# Minibinder mutations against a Legionella Sel1 repeat family protein

Target sequence: MSIKIHQKELKFANDKVIMNYPKGKEYTYKDSCSLDFILYAEELFYGERYQESFKYLSIFYQSSNGSGIPQFELGYMYSTGKGVPQNYKLAIDWYMKSCSSSNNASAQYNLGIMYMKGHGVLQNNTIAHALFNLASANGVEDAAKLRDAIANKMTREQIEKAQTLASNWLKKWPIDLSN

Starting binder: MTREEANRDMGEQILAYVREFDRRKRAGEVTPAELARAKRDVGRIKRFMNIADYAAALGMTTEEFVAELNKAL

Backbone model:
Amino acid sequence: MSIKIHQKELKFANDKVIMNYPKGKEYTYKDSCSLDFILYAEELFYGERYQESFKYLSIFYQSSNGSGIPQFELGYMYSTGKGVPQNYKLAIDWYMKSCSSSNNASAQYNLGIMYMKGHGVLQNNTIAHALFNLASANGVEDAAKLRDAIANKMTREQIEKAQTLASNWLKKWPIDLSN
Amino acid sequence: MTREEANRDMGEQILAYVREFDRRKRAGEVTPAELARAKRDVGRIKRFMNIADYAAALGMTTEEFVAELNKAL
């Protein structure tokens, strides 16, 4: 199911159940673009209630025209199949948005793993190395370890290209992953 | 609602939330449970929401917007 489902479907699905969050308060579709609503969806995600979280994220996406949606969380759910059927292509899309829009270190790390393994994209150690380098610079401790591990399988020219990509991304957003 | 209108609306809601929480905290009206919840909420907003777009829609730098978030803590 795509996050871009029709507003009419979302409203119908939520008329009696979802619109009472927080507990004891009725929500309309307009209320679904509230801060309380999205923070509740986040609480569900961190509580590993992924299917419920996805339902609320879908409603929020429609009501907010995609503004402020937790892009990393959607990437994670699509890449793992938690709460939704696994879909590597959608996971790539969401992780790329998260990397570009918010410089999210966890998204950079997970996207790097997807390029390292060729999940939803053609396998590419140069892009993976660059993403791990960026994630490491942004505080993901394990990223440097994976970066170094894949460097052992790369030519000097590939490593130099990866370092240039990461350096450019650290200086200036947005990321261009089309290379 | 356009993407920019949604960004402005969410940014305003975030600022209202943290400013009201800070007022209540200064007035001694915040329980330990409420403080823990606010710290969690602010942390989630910072990590996973597109705060640069919210700040831009409000005519603020990202740094200024984050400084506002931190006042609630």

All structures and outcomes here are computational predictions, and none has been checked by experiment.

## 1. Arg3 to Glu

Arg3, in the binder's first helix, hydrogen-bonds to the backbone of target Asn65 and rests against Ser67. What does reversing its charge do?

Result: Predicted binding is essentially unchanged, and the starting binder remains the working design. Glu3 only grazes those two residues, which suggests that the arginine's contacts contribute little here.

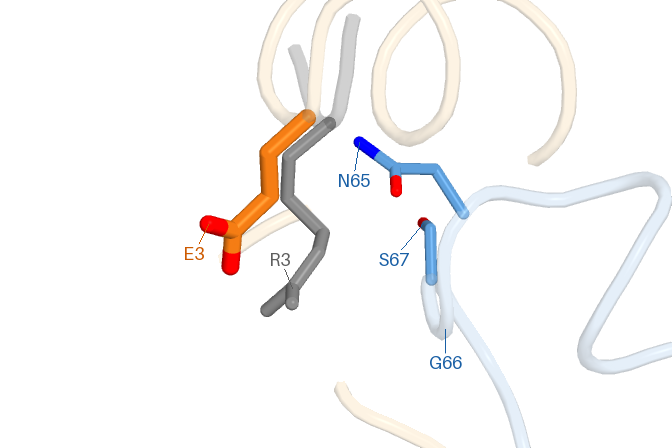
Arg3 to Glu beside target Asn65, Gly66 and Ser67, with the old side chain gray, the new one orange and target residues blue. Throughout, dashed lines are the polar contacts of just the one model drawn; the description keeps to bonds found in a majority of the models.

## 2. Asp41 to Arg, Met49 to Trp

Asp41, in the binder's second helix, touches target Leu39, while Met49, in the following loop, touches Ile38. How do larger side chains fare?

Result: The mutant is predicted to bind about as well, so the working design stands. Arg41 adds a salt bridge to target Glu43, and Trp49 reaches Leu35, Ile38, Leu39 and Glu42, hydrogen-bonding to the last. The extra contacts bring no evident advantage.

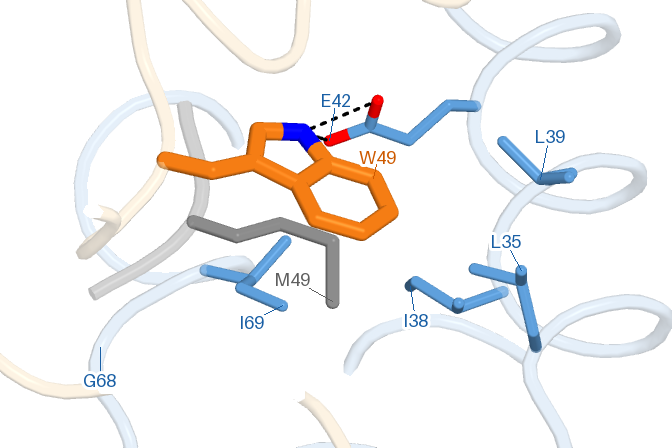
Met49 to Trp, with target Leu35, Ile38, Leu39 and Glu42.

## 3. Arg44 to Phe, Phe48 to Thr

In the second helix, Arg44 forms a salt bridge with target Glu43 and lies against Glu42 and Tyr46. Phe48 also touches Tyr46. What follows from replacing both?

Result: This mutant is a better predicted binder and becomes the working design. Phe44 settles against target Leu39, Glu42 and Pro70, while Thr48 brushes Ile69, Pro70 and their neighbors. Burying a ring on nonpolar surface may outweigh the lost salt bridge, though either mutation could be responsible.

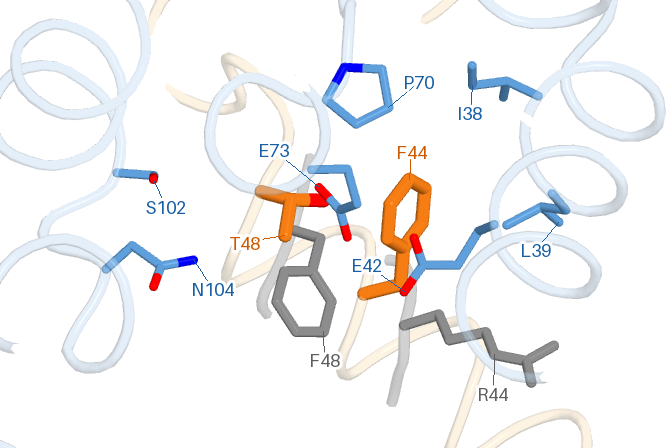
Arg44 to Phe and Phe48 to Thr, with target Leu39, Glu42 and Pro70.

## 4. Gln13 to Ala, Phe44 to Arg, Tyr54 to Gln

Gln13, in the first helix, hydrogen-bonds to the backbone of target Cys33 and Leu35. Phe44 covers Leu39, Glu42 and Pro70, and Tyr54, in the third helix, bonds to the Gly68 backbone. What is the combined effect?

Result: The mutations are expected to hurt and are dropped. The binder shifts, Ala13 loses the hydrogen bonds, Arg44 moves to target Glu42 and Tyr46, and Gln54 bonds to Ser67. The losses at 13 and 44 are both plausible causes.

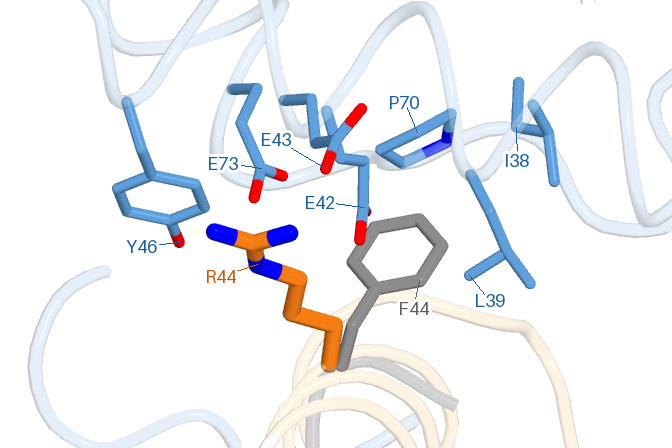
Phe44 to Arg, with target Leu39, Glu42, Tyr46 and Pro70.

## 5. Asp41 to Glu, Phe44 to Leu, Tyr54 to Glu

Asp41 touches target Leu39, Phe44 contacts Leu39, Glu42 and Pro70, and Tyr54 lies on Gly68. How does the interface respond to a leucine and two glutamates?

Result: The mutant is a poorer predicted binder and is set aside. Glu41 still touches target Leu39 and Glu54 keeps the Gly68 hydrogen bond, but Leu44 leaves Leu39 and Pro70 for Tyr46. Hydrophobicity alone may be insufficient at 44, and added negative charge may also suit this acidic surface poorly.

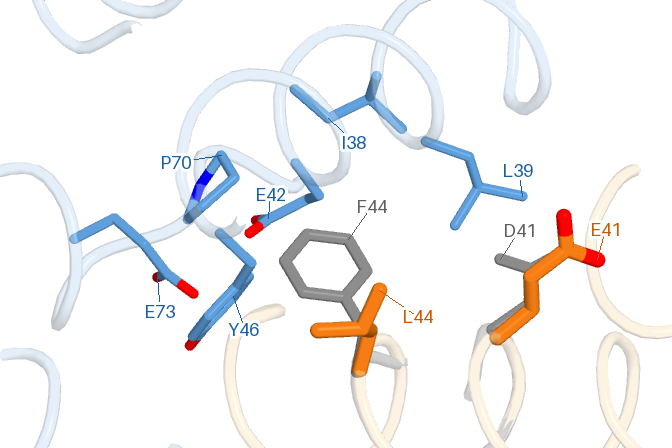
Phe44 to Leu and Asp41 to Glu, with target Leu39, Glu42, Tyr46 and Pro70.

## 6. Arg3 to Gln, Ile14 to Leu, Tyr54 to Arg

Arg3 runs along target Asn65 to Ser67, Ile14 in the first helix touches Leu35, and Tyr54 bonds to the Gly68 backbone. What happens when all three change?

Result: These mutations are predicted to impair binding severely, and the working design stays. No reliable binding arrangement emerges, so contacts cannot explain the loss. The earlier tolerance of Glu3 points tentatively toward position 14 or 54.

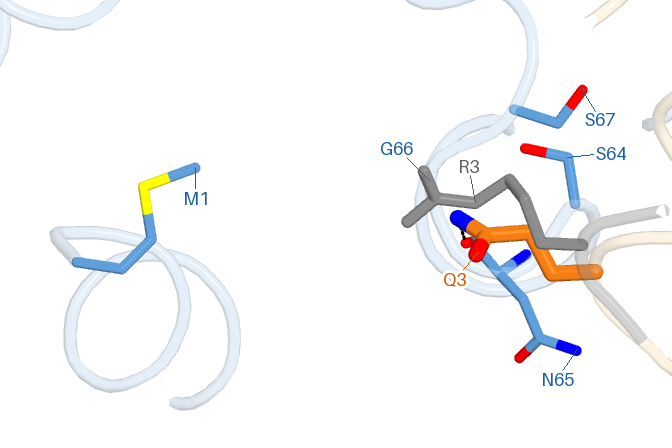
Arg3 to Gln, with target Ser64, Asn65, Gly66 and Ser67.

## 7. Ala6 to Gln, Asp41 to His, Met49 to Phe

Ala6, in the first helix, touches target Ser64, Asp41 touches Leu39, and Met49 now rests on Gly68. What do an amide and two rings do here?

Result: Together they are predicted to improve binding and enter the working design. His41 keeps target Leu39 and hydrogen-bonds to Glu43, Phe49 spans Ile38, Phe60 and Gly68, and Gln6 makes only glancing contact. Filling a hydrophobic patch and removing an acid near Glu43 could both contribute.

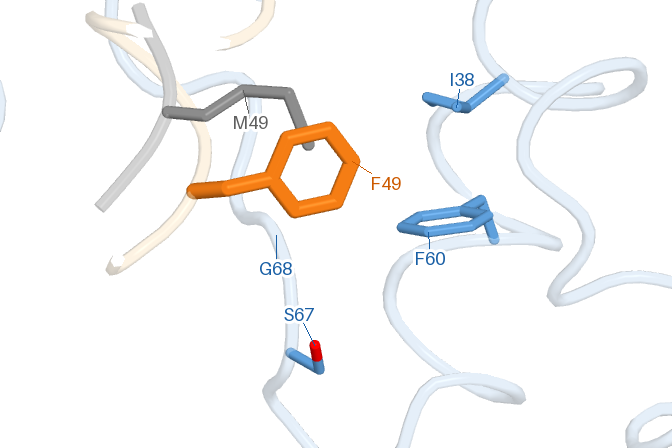
Met49 to Phe, with target Ile38, Phe60 and Gly68.

## 8. Arg47 to Tyr

Arg47, in the second helix, forms salt bridges with target Glu42 and Glu73. How does a neutral aromatic residue compare?

Result: Tyrosine is expected to hurt binding, so arginine stays. Tyr47 touches target Asn104 and bonds through its backbone to Ser102, but these contacts apparently cannot replace a positive charge between two acids.

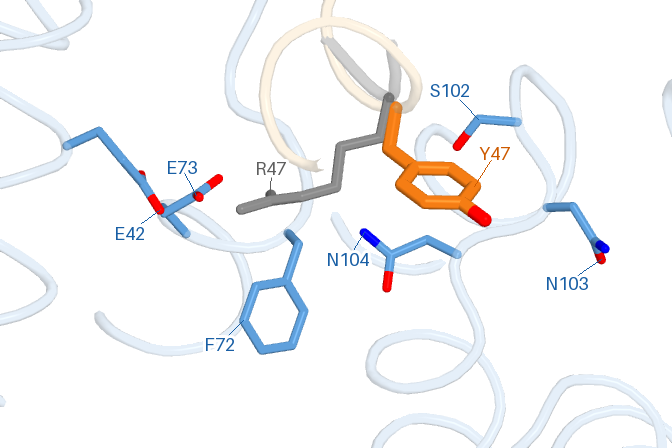
Arg47 to Tyr, with target Glu42, Glu73, Ser102 and Asn104.

## 9. Phe44 to Tyr

Phe44 now sits among target Ile38, Leu39, Glu42 and Glu73. What difference does one hydroxyl make?

Result: It gives a poorer predicted binder, and Phe44 is retained. Tyr44 keeps the other contacts but loses target Leu39 and gains no hydrogen bond. The hydroxyl may displace the ring or give up water without finding a partner.

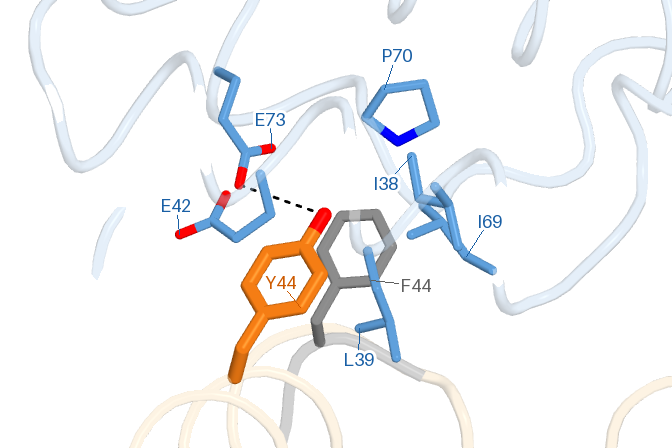
Phe44 to Tyr, with target Ile38, Leu39, Glu42 and Glu73.

## 10. His41 to Arg, Phe49 to Tyr

His41 touches target Leu39 and hydrogen-bonds to Glu43, while Phe49 contacts Ile38, Phe60 and Gly68. What comes of adding a charge and a hydroxyl?

Result: The mutant is a much poorer predicted binder and is discarded. Arg41 forms a salt bridge with target Glu43, while binder Arg40 loses its own. Tyr49 keeps the same neighbors, perhaps burying an unpaired hydroxyl. Arg41 appeared in mutant 2 without a net cost, which casts suspicion on Tyr49 without isolating it.

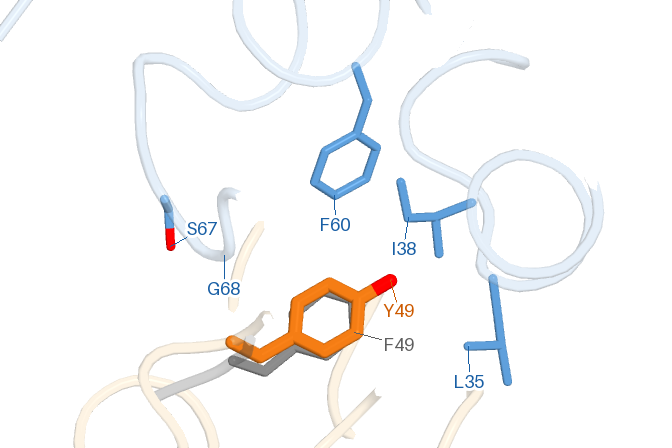
Phe49 to Tyr, with target Ile38, Phe60 and Gly68.

## 11. Asn7 to Phe

Asn7, in the first helix, now makes only faint contact with target Ser67. How does a large nonpolar residue fare beside this loop?

Result: Phenylalanine is expected to help and joins the working design. It lies against target Ser67, and binder Gln6 gains a hydrogen bond to Asn65. The small residues of this loop probably leave a surface that a flat ring can cover.

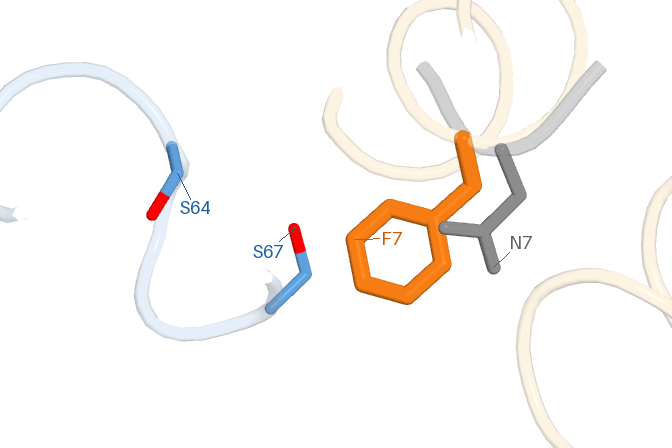
Asn7 to Phe, with target Ser64 and Ser67.

## 12. Glu34 to Asp, Tyr54 to Gln, Lys71 to Arg

Binder Glu34 and Lys71, in the second and fourth helices, have no lasting target contacts. Tyr54 now touches and hydrogen-bonds to target Ser67. What do these three mutations do?

Result: They are predicted to improve binding and are carried forward. Gln54 bonds to the target Ser67 backbone, Phe7 gains Gly66 and Phe49 gains Ser67. A slimmer residue at 54 may let the rings settle, although Asp34 and Arg71, still without steady contacts, could act indirectly. Gln54 also appeared in mutant 4, so its company may matter.

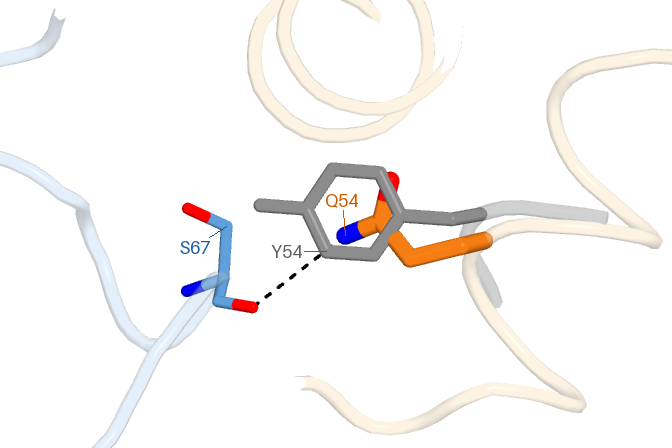
Tyr54 to Gln, with target Ser67.

## 13. Arg40 to Asn, His41 to Tyr, Phe44 to Arg

In the second helix, Arg40 pairs with target Glu43 and touches Tyr46, His41 bonds to Glu43, and Phe44 contacts Ile38, Leu39, Glu42 and Glu73. What if this whole face changes?

Result: The mutations are expected to hurt badly, and none is kept. The binder has no dependable predicted placement. Removing a salt bridge and the central ring together is a plausible cause, but individual effects cannot be separated.

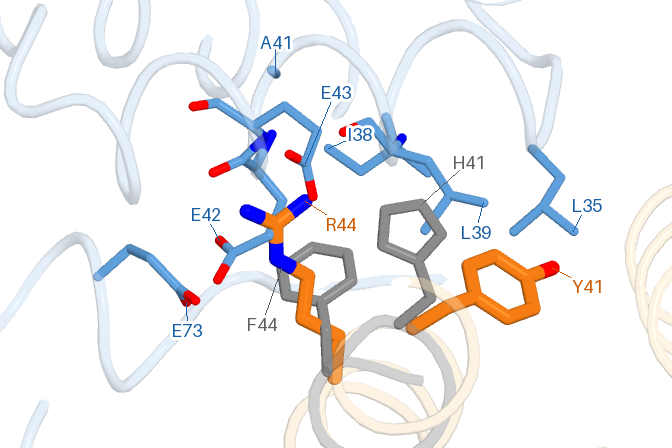
Phe44 to Arg and His41 to Tyr, laid onto the earlier design's pose, with target Leu39, Glu42 and Glu43.

## 14. Arg47 to Trp, Thr48 to Ser, Asn50 to Leu

Arg47 bridges target Glu42 and Glu73. Thr48 lies along Gly68 to Pro70, sharing a backbone hydrogen bond with Ile69, and loop residue Asn50 grazes Ser67. How does this mutant compare?

Result: It is a far poorer predicted binder, leaving the working design unchanged. Trp47 trades the salt bridges for target Ser102 and Asn104, much as Tyr47 does. Ser48 keeps the backbone bond but loses the packing, and Leu50 makes little contact. The missing charge and methyl group probably both matter.

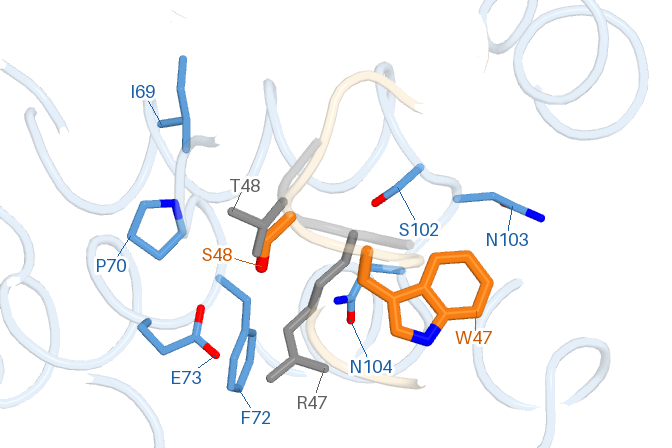
Arg47 to Trp and Thr48 to Ser, with target Ile69, Pro70, Glu73, Ser102 and Asn104.

## 15. Phe7 to Tyr, Arg40 to Glu

Phe7 covers target Gly66 and Ser67, while Arg40 pairs with Glu43 and touches Tyr46. What do a hydroxyl and a charge reversal bring?

Result: The pair is predicted to impair binding sharply and is not adopted. Tyr7 stays on target Ser67 and bonds to the Gly66 backbone, but Glu40 has no steady contact. Repulsion from target Glu43 seems the likelier cause, though Tyr7 is not tested alone.

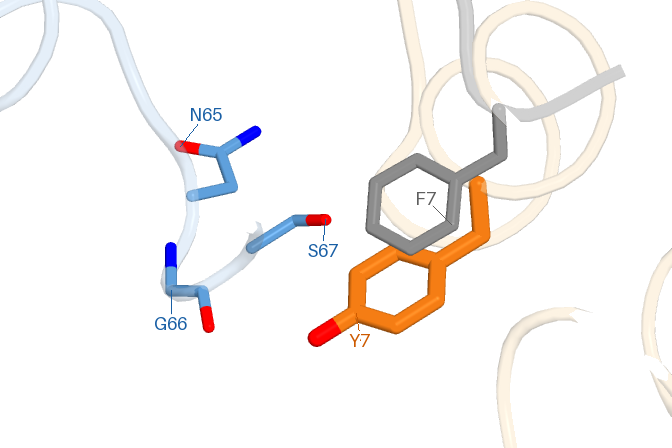
Phe7 to Tyr, with target Asn65, Gly66 and Ser67.

## 16. Arg3 to Asn, Ile45 to Val, Phe49 to Ile

Arg3 bonds to the target Asn65 backbone, Ile45 in the second helix touches Leu35, and Phe49 contacts Leu35, Phe60, Ser67 and Gly68. What is the effect of shrinking all three?

Result: This mutant is a much poorer predicted binder, so the larger residues stay. All three replacements make only marginal contact. Gaps around target Leu35 and Phe60 are a likely cost.

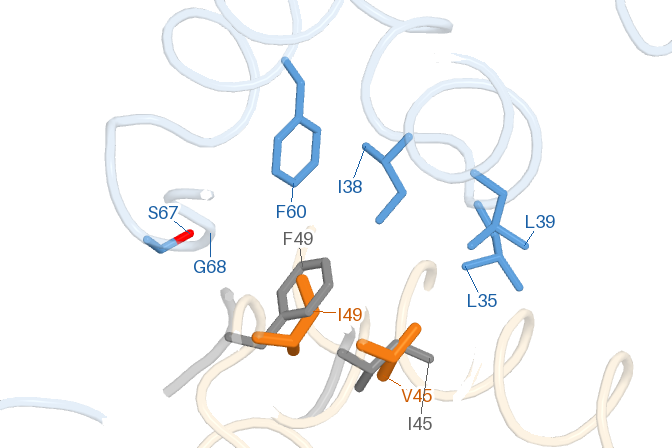
Phe49 to Ile and Ile45 to Val, with target Leu35, Phe60 and Gly68.

## 17. Arg40 to Met, Phe44 to Leu

Arg40 engages target Glu43 and Tyr46, and Phe44 sits among Ile38, Leu39, Glu42 and Glu73. How do two nonaromatic hydrophobic residues compare?

Result: They are expected to hurt greatly and are dropped. The binder shifts, Met40 touches target Glu43 without a salt bridge, and Leu44 again lands on Glu42 and Tyr46. Losing both charge pairing and ring packing may loosen the second helix's hold.

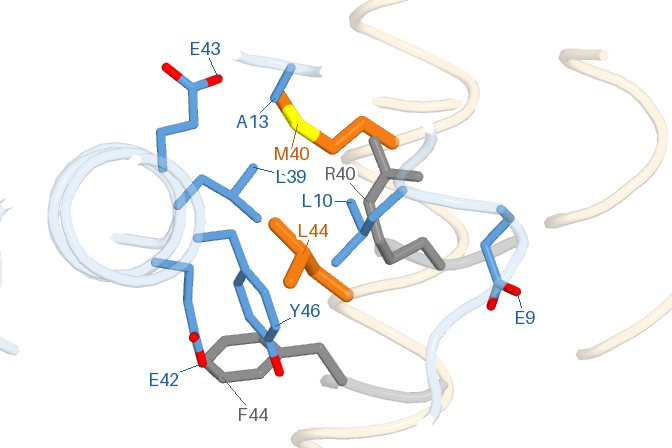
Phe44 to Leu and Arg40 to Met, with target Leu39, Glu42, Glu43 and Tyr46.

## What the target favors

Mutant 12 is the best design overall and a far better predicted binder than the start. It combines the mutations of mutants 3, 7, 11 and 12.

Final binder: MTREEQFRDMGEQILAYVREFDRRKRAGEVTPADLARAKRHVGFIKRTFNIADQAAALGMTTEEFVAELNRAL

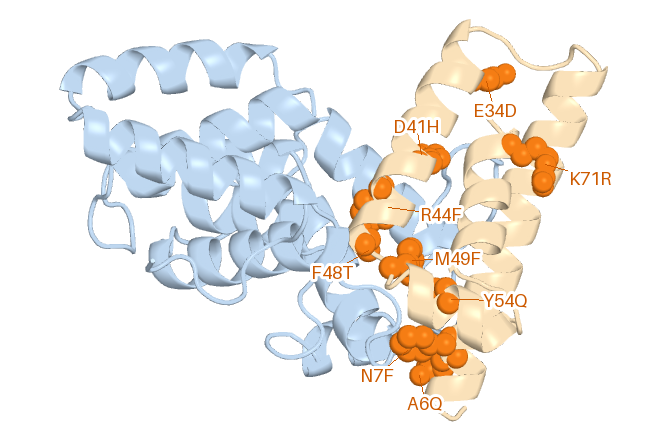
The final complex, with the target pale blue, the binder pale orange and side chains that differ from the start shown as orange spheres.

The predictions favor three phenylalanines on the binder: Phe44 against target Ile38 and Leu39, Phe49 against Leu35 and Phe60, and Phe7 on Gly66 and Ser67. Single mutations support Phe7 and Phe44, while the evidence for Phe49 comes from combinations. Binder Met10, Ile14, Tyr17 and Ile45 complete the hydrophobic cover of target Leu35.

Around this core, the predictions favor positive or hydrogen-bonding side chains facing the target's acids: Arg47 for Glu42 and Glu73, and Arg40 and His41 for Glu43. Binder Gln6, Gln13, Thr48 and Gln54 bond to the target's backbone, though their separate contributions are unresolved.

The changes to avoid, according to these predictions, are replacing Phe44, even with tyrosine, and putting an aromatic residue in place of Arg47. On evidence from combined mutations, it also seems best to avoid removing the positive charge at 40, adding a hydroxyl at 49, or shrinking the side chains at 45, 48 and 49.